Review of a nanobody design against Orientia ribosome-recycling factor

The starting design is a nanobody (VHH) of 120 residues, and modelling finds no reliable way to seat it on its target, the ribosome-recycling factor of Orientia. All structures and effects here are computed rather than measured, each effect by comparing predicted interfaces.

Target sequence: MNHEELINSLTKKMNGALQVLDADLKGLRVGQASAYFLDPVQVEAYNSKVPILQVATISVSDTKTILVQVWDKSLVKAVKKAIMEANLGVSIISDDNQIIRLQLPIPSEERRKELVKIAHKYQEKSKIIVRNIRRDGIELIKQMEQNTECSKDEAHIYSKEIQELTDKYCDKIDKIIKLKEQDIINL

Starting design: EVQLLESGGGEVQPGGSLRLSCAASGFTISDYDTSWYRQAPGKQREWVSEISWSGRTFYAESVKGRFTISRDNAKNTLYLQMSSLRAEDTAVYYCAKEDISPSGGMKVHWGQGTLVTVKP

Structure prediction before any mutation:
Amino acid sequence: MNHEELINSLTKKMNGALQVLDADLKGLRVGQASAYFLDPVQVEAYNSKVPILQVATISVSDTKTILVQVWDKSLVKAVKKAIMEANLGVSIISDDNQIIRLQLPIPSEERRKELVKIAHKYQEKSKIIVRNIRRDGIELIKQMEQNTECSKDEAHIYSKEIQELTDKYCDKIDKIIKLKEQDIINL
Amino acid sequence: EVQLLESGGGEVQPGGSLRLSCAASGFTISDYDTSWYRQAPGKQREWVSEISWSGRTFYAESVKGRFTISRDNAKNTLYLQMSSLRAEDTAVYYCAKEDISPSGGMKVHWGQGTLVTVKP
């Protein structure tokens, strides 16, 4: 294994650590509006229950507001009832002209602090993963030196490169978490 | 409308110096990680240097001590000062903006590139 292959392999693994952090942070729900938010809603229409998408157009007005444009005026009351019965925590703020405006719940200050604390746990998890990748890389360099595949001076240089890579990825993790904290605070 | 426009490439003798510039628009460079990459003929694009959102600088070992990354926040411009150039530094150099979302996804915006040729 040559030096460039080692660094490329470690970089790929460290990008994997960022992907794990991304998945963890996406699982940390903060109540953002989405066209799919109403997927569980079933509306009583025409003597049957149908998905809300079969009777209305759903759009996102902003990060906290969903617009439901009901196609048939006679179904507006049924659509409103179905949304409230789904118990999704939304509030109906208007229903003029067959358009139902829904507002997502705003998390409490206590809940926001809890979310920040969880984000920090993910931050530490990611840094542990990155540091383990560094440790594996340093162990491989020691084996290369023992097998005379590199000199002692080369092993020292390669170890510095692995440390530089580690520091770079820890800094990226810090930025990701800072951005997530700002999103949570601005709710 | 993120745009990155590299300039400063050209032909130089071994041991010479060049300064690459990357004029950024559509974003504030001090808010993001910005980087230089290079691609030699027949090779994959490789990372050269980065200046992070926090102002820390990072270098590939092959360029450490010869290249210096910097930025001018007032001009919204990223720089790469290259010295002691070698034939193996011949490549198209790309400026890059790394856009990290709050959920940890990463997207890279690339410039068009500027050619650096170190003549033997």

Residues are numbered sequentially along each chain, not by an antibody scheme. Every mutation is in the binder and is made on the best design so far.

1. The first mutant has asparagine in place of Ser52, a CDR2 residue with no contacts that can be assigned. What happens to predicted binding with this mutation is that it goes down. The binder's position stays uncertain, so no contact explains the cost of trading a hydroxyl for a larger amide.

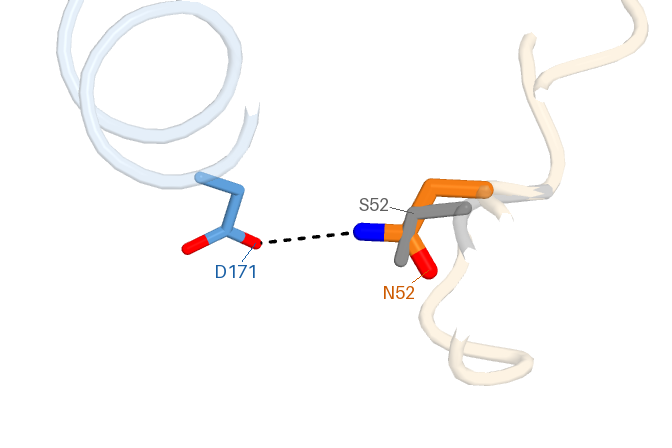
Asparagine (orange, the new side chain) in place of Ser52 (gray, the old one), with target Asp171 in blue. The close-ups each come from a single predicted structure, whose polar contacts are dashed; some don't hold up in repeat predictions, and the text doesn't count them.

2. This mutant puts lysine in place of Ile100 and serine in place of Gly104, both in CDR3 and neither with a known partner. Predicted binding with the pair worsens. No dependable interface appears. One mutation replaces a hydrophobic side chain with a charged one and the other restricts the backbone, but their effects cannot be separated.

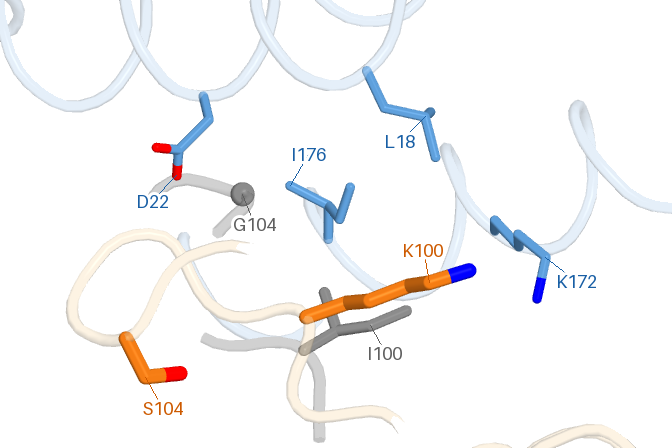
Lysine in place of Ile100 and serine in place of Gly104, with target Leu18, Asp22, Lys172 and Ile176.

3. Glutamate in place of Phe58 in CDR2 comes together with tryptophan in place of Met106 in CDR3. What the old residues touch is unclear. It seems from the prediction that this mutant binds the target less strongly than the best design so far. Its placement is also unreliable, and either the added charge or the added bulk could be responsible.

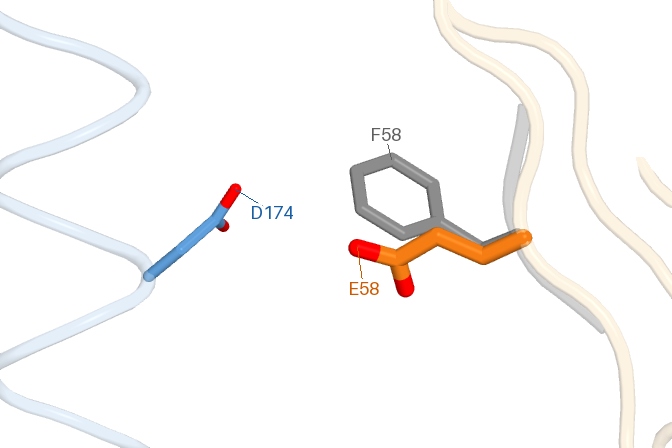
Glutamate in place of Phe58, with the old binder laid onto the new pose and target Asp174 drawn.

4. Serine in place of Phe58 changes that same CDR2 residue on its own. What happens to modelled binding is that it goes down. There are no trustworthy contacts to read, though the result suggests that the aromatic ring supplies something a small polar side chain cannot.

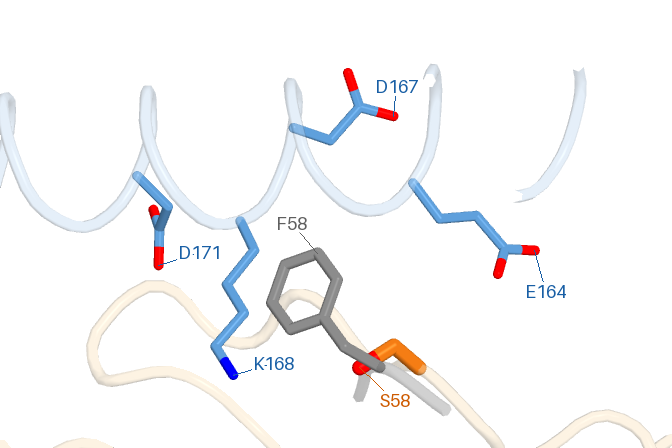
Serine in place of Phe58, with target Glu164, Asp167, Lys168 and Asp171.

5. Tyrosine in place of Phe58 keeps the ring and adds a hydroxyl. Computed binding with tyrosine worsens, and the binder still has no settled position. Every replacement tried here is more polar than phenylalanine, so the position may prefer a purely hydrophobic ring.

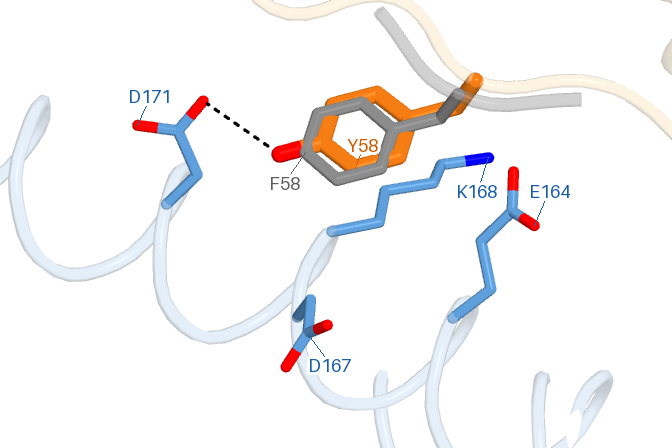
Tyrosine in place of Phe58, with target Glu164, Asp167, Lys168 and Asp171.

6. In CDR1, where contacts are likewise undefined, this mutant has aspartate in place of Tyr32 and isoleucine in place of Asp33. It is predicted to bind less strongly than the best design so far. The pair removes a ring and shifts a negative charge along by one residue, but without a credible pose or a single mutant the loss cannot be traced to either mutation.

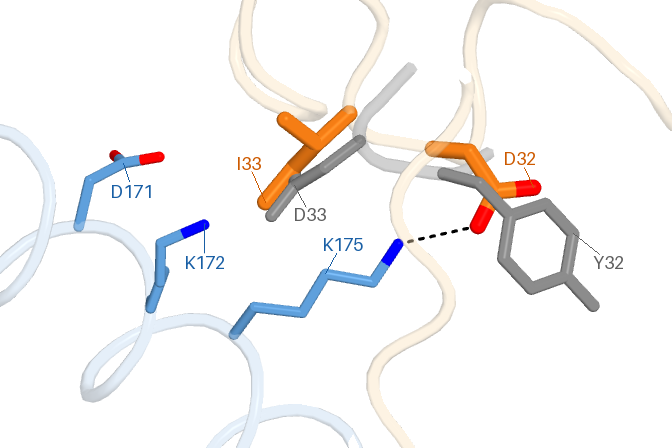
Aspartate in place of Tyr32 and isoleucine in place of Asp33, with target Asp171, Lys172 and Lys175.

7. Tryptophan in place of Glu50 exchanges a CDR2 acid with no established partner for a large aromatic group. What happens to predicted binding is that it goes down. The docking remains doubtful, leaving both the extra bulk and the missing charge as possible causes.

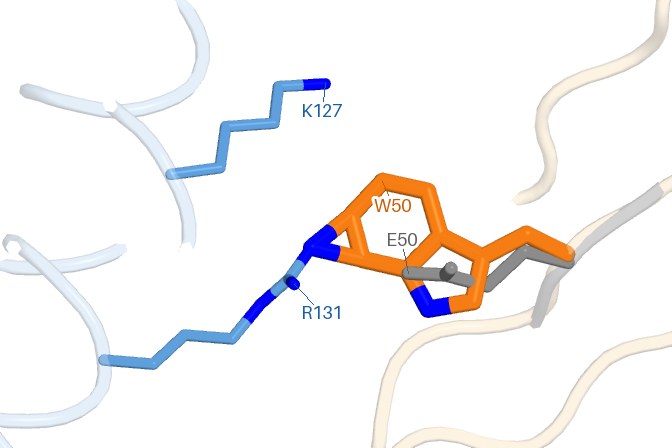
Tryptophan in place of Glu50, with the old binder laid onto the new pose and target Lys127 and Arg131 drawn.

8. Glutamine in place of Glu50 removes the same charge while nearly preserving the shape. Modelled binding with glutamine worsens, again with no clear interface. Since both replacements are neutral and both lose ground, the negative charge probably matters. The starting design remains the best so far.

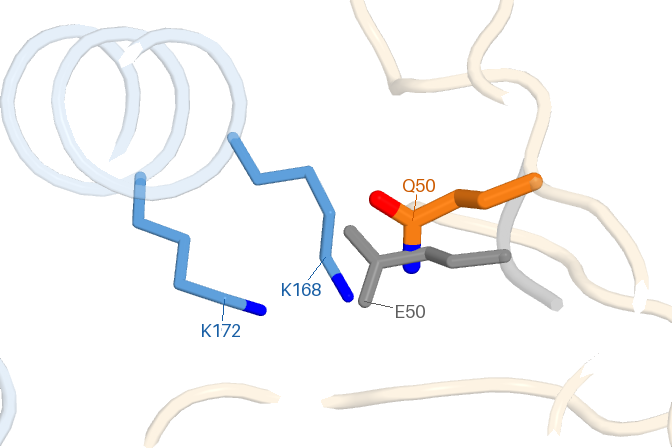
Glutamine in place of Glu50, with target Lys168 and Lys172.

9. Lysine in place of Ser54 puts a long, positive side chain at a CDR2 position with no defined contacts. It seems from the prediction that this mutant binds more strongly than the best design so far. The binder now has a credible pose, in which Lys54 forms salt bridges with target Asp171 and Asp174 and rests against the latter. These acids lie about a helical turn apart, and a lysine that reaches both plausibly anchors the loop. The mutation is carried forward.

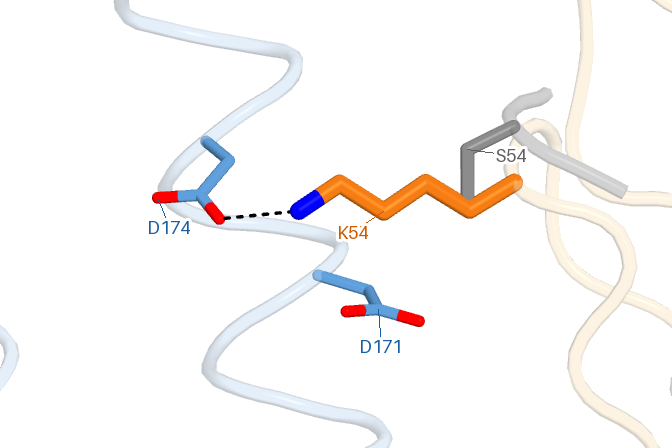
Lysine in place of Ser54, with target Asp171 and Asp174.

10. This mutant combines asparagine in place of Ser52 with isoleucine in place of Met106. Ser52 lies against target Asp171 and hydrogen-bonds to it, while Met106 leans on target Leu18. Predicted binding with the pair improves. Asn52 keeps the hydrogen bond, Ile106 only grazes Leu18, and binder Arg56 goes from simple contact with target Asp167 to a salt bridge. That bridge may contribute, but neither mutation can take the credit alone, since asparagine's earlier loss comes from a design without Lys54. Both are kept.

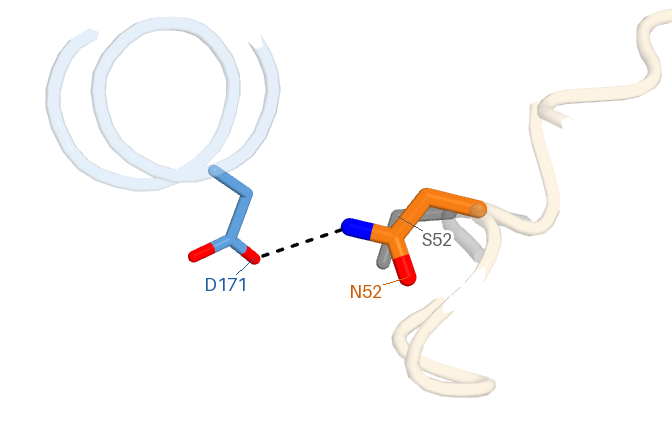
Asparagine in place of Ser52, with target Asp171.

11. Glutamate in place of Asp33 lengthens a CDR1 side chain that forms a salt bridge with target Lys172. What happens to computed binding is that it goes down. Glu33 makes the same bridge, so the contacts do not explain the drop, although a longer, more flexible side chain may cost more to hold in place. Aspartate stays.

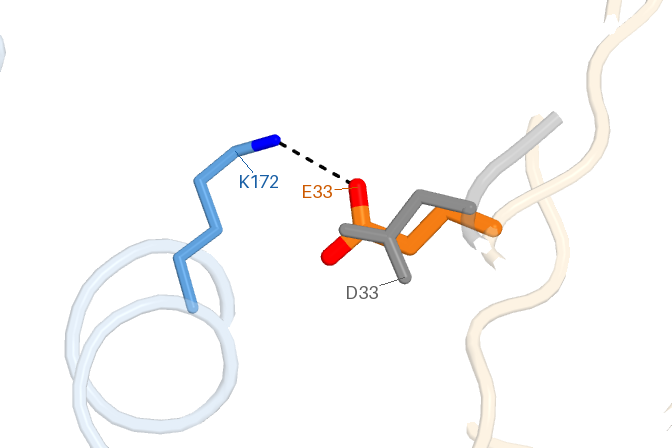
Glutamate in place of Asp33, with target Lys172.

12. Tyrosine in place of Lys54 changes the CDR2 residue that now lies against target Asp171 and pairs with both it and Asp174. Predicted binding with tyrosine worsens sharply. The binder can no longer be placed reliably. Neither serine nor tyrosine here yields a settled pose, which supports the inference that this acidic patch calls for a positive charge. Lysine stays.

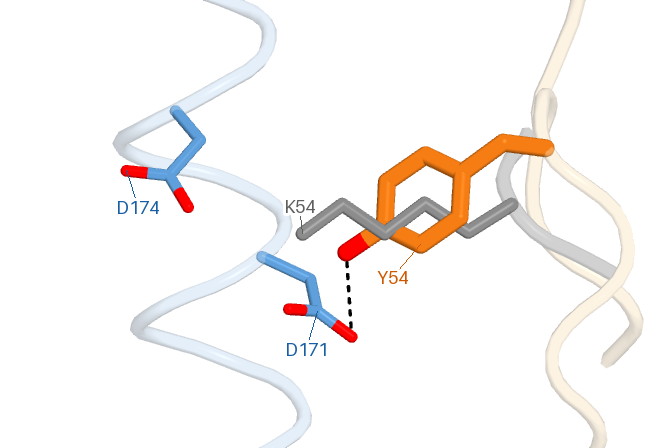
Tyrosine in place of Lys54, with target Asp171 and Asp174.

13. Glycine in place of Ser103 removes a CDR3 side chain that touches target Lys26. It seems that this mutant, as modelled, binds more strongly than the best design so far. The backbone of Gly103 hydrogen-bonds to target Asp22. Glycine allows backbone angles that other residues disfavor, which may let the loop turn an amide toward that acid. The mutation is carried forward.

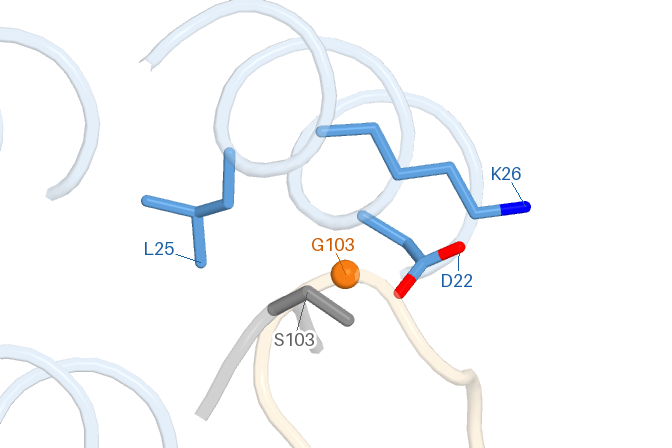
Glycine in place of Ser103, with target Asp22, Leu25 and Lys26.

14. This mutant has tyrosine in place of Trp53, a CDR2 residue that hydrogen-bonds to the backbone of target Asp171 and lies across target Asp174, Lys175 and Lys178. What happens to predicted binding is that it goes down. Tyr53 touches Asp171 and Lys175 and hydrogen-bonds to the backbone of each, but gives up Asp174 and Lys178. Binder Phe58 also leaves target Asp167, and binder Gly103 loses its bond to target Asp22. The smaller ring probably covers the helix less well and shifts the binder. Tryptophan stays.

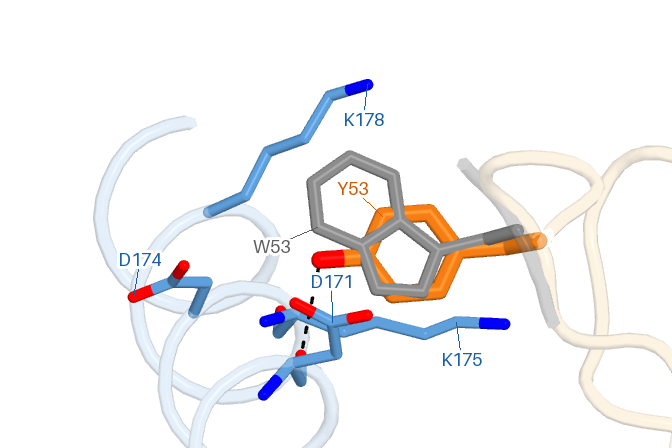
Tyrosine in place of Trp53, with target Asp171, Asp174, Lys175 and Lys178.

15. Leucine in place of Glu98 makes a hydrophobic residue of a CDR3 acid that forms a salt bridge with target Lys172. Computed binding with leucine improves. Leu98 sits against Lys172, and binder Ile106 closes onto target Leu18. Meanwhile binder Trp53 loses touch with target Lys178, binder Arg56 loses its bridge to target Asp167, and binder Gly104 loses a backbone hydrogen bond to target Asp22. Lys172 still pairs with binder Asp33 and Glu50, so a nonpolar neighbor for its hydrocarbon stem may be worth more than another acid. The mutation is kept.

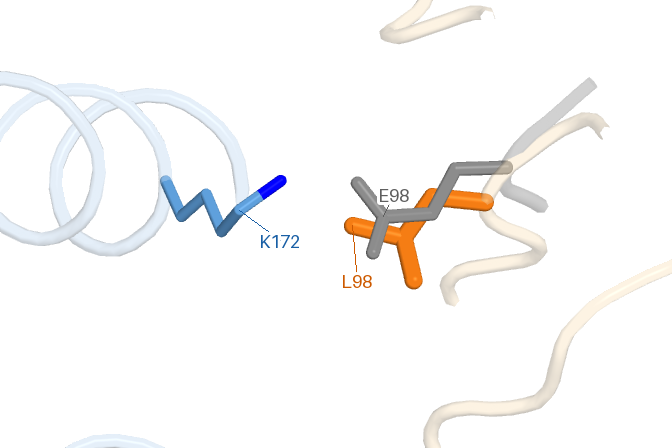
Leucine in place of Glu98, with target Lys172.

The best design overall is mutant 15, which differs from the start by Asn52, Lys54, Leu98, Gly103 and Ile106. It is predicted to bind far better than the starting design, and its modelled interface is well defined.

Final design: EVQLLESGGGEVQPGGSLRLSCAASGFTISDYDTSWYRQAPGKQREWVSEINWKGRTFYAESVKGRFTISRDNAKNTLYLQMSSLRAEDTAVYYCAKLDISPGGGIKVHWGQGTLVTVKP

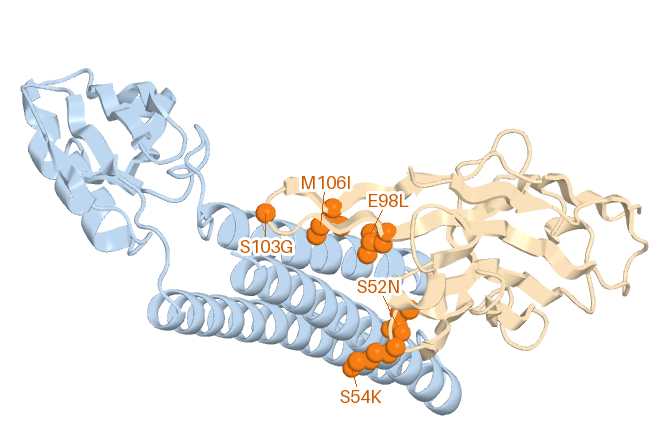
The whole final complex, with the target in pale blue, the binder in pale orange and the side chains that differ from the start as orange spheres.

The predictions favor a binder that matches the neighboring acidic and basic patches on this helical surface. Target Asp171 is central, taking salt bridges from binder Lys54 and Arg56, a hydrogen bond from Asn52 and another, to its backbone, from Trp53. The positive charge at binder position 54 has the strongest support. Next door, target Lys172 is best served by the binder's acids Asp33 and Glu50, with a hydrophobic side chain at position 98. In the framework, binder Lys64 pairs with target Glu164, while binder Glu61 sits near the like charge of target Glu161, a possible repulsion that remains untested.

Around these charges, the predictions favor broad rings and aliphatic side chains. Binder Trp53 covers target Asp174 and Lys175, binder Tyr32 also meets that lysine, and binder Phe58 covers target Asp167 and Lys168. In CDR3, Ile100, Pro102 and Ile106 together engage target Leu18, Ile176 and Leu179, while the backbones of binder Gly103 and Gly105 bond to target Asp22.

The predictions argue against losing the charge at binder position 54, shrinking the ring at 53 or lengthening the acid at 33. On the weaker evidence of mutants with uncertain poses, they also disfavor neutralizing position 50 or making position 58 more polar.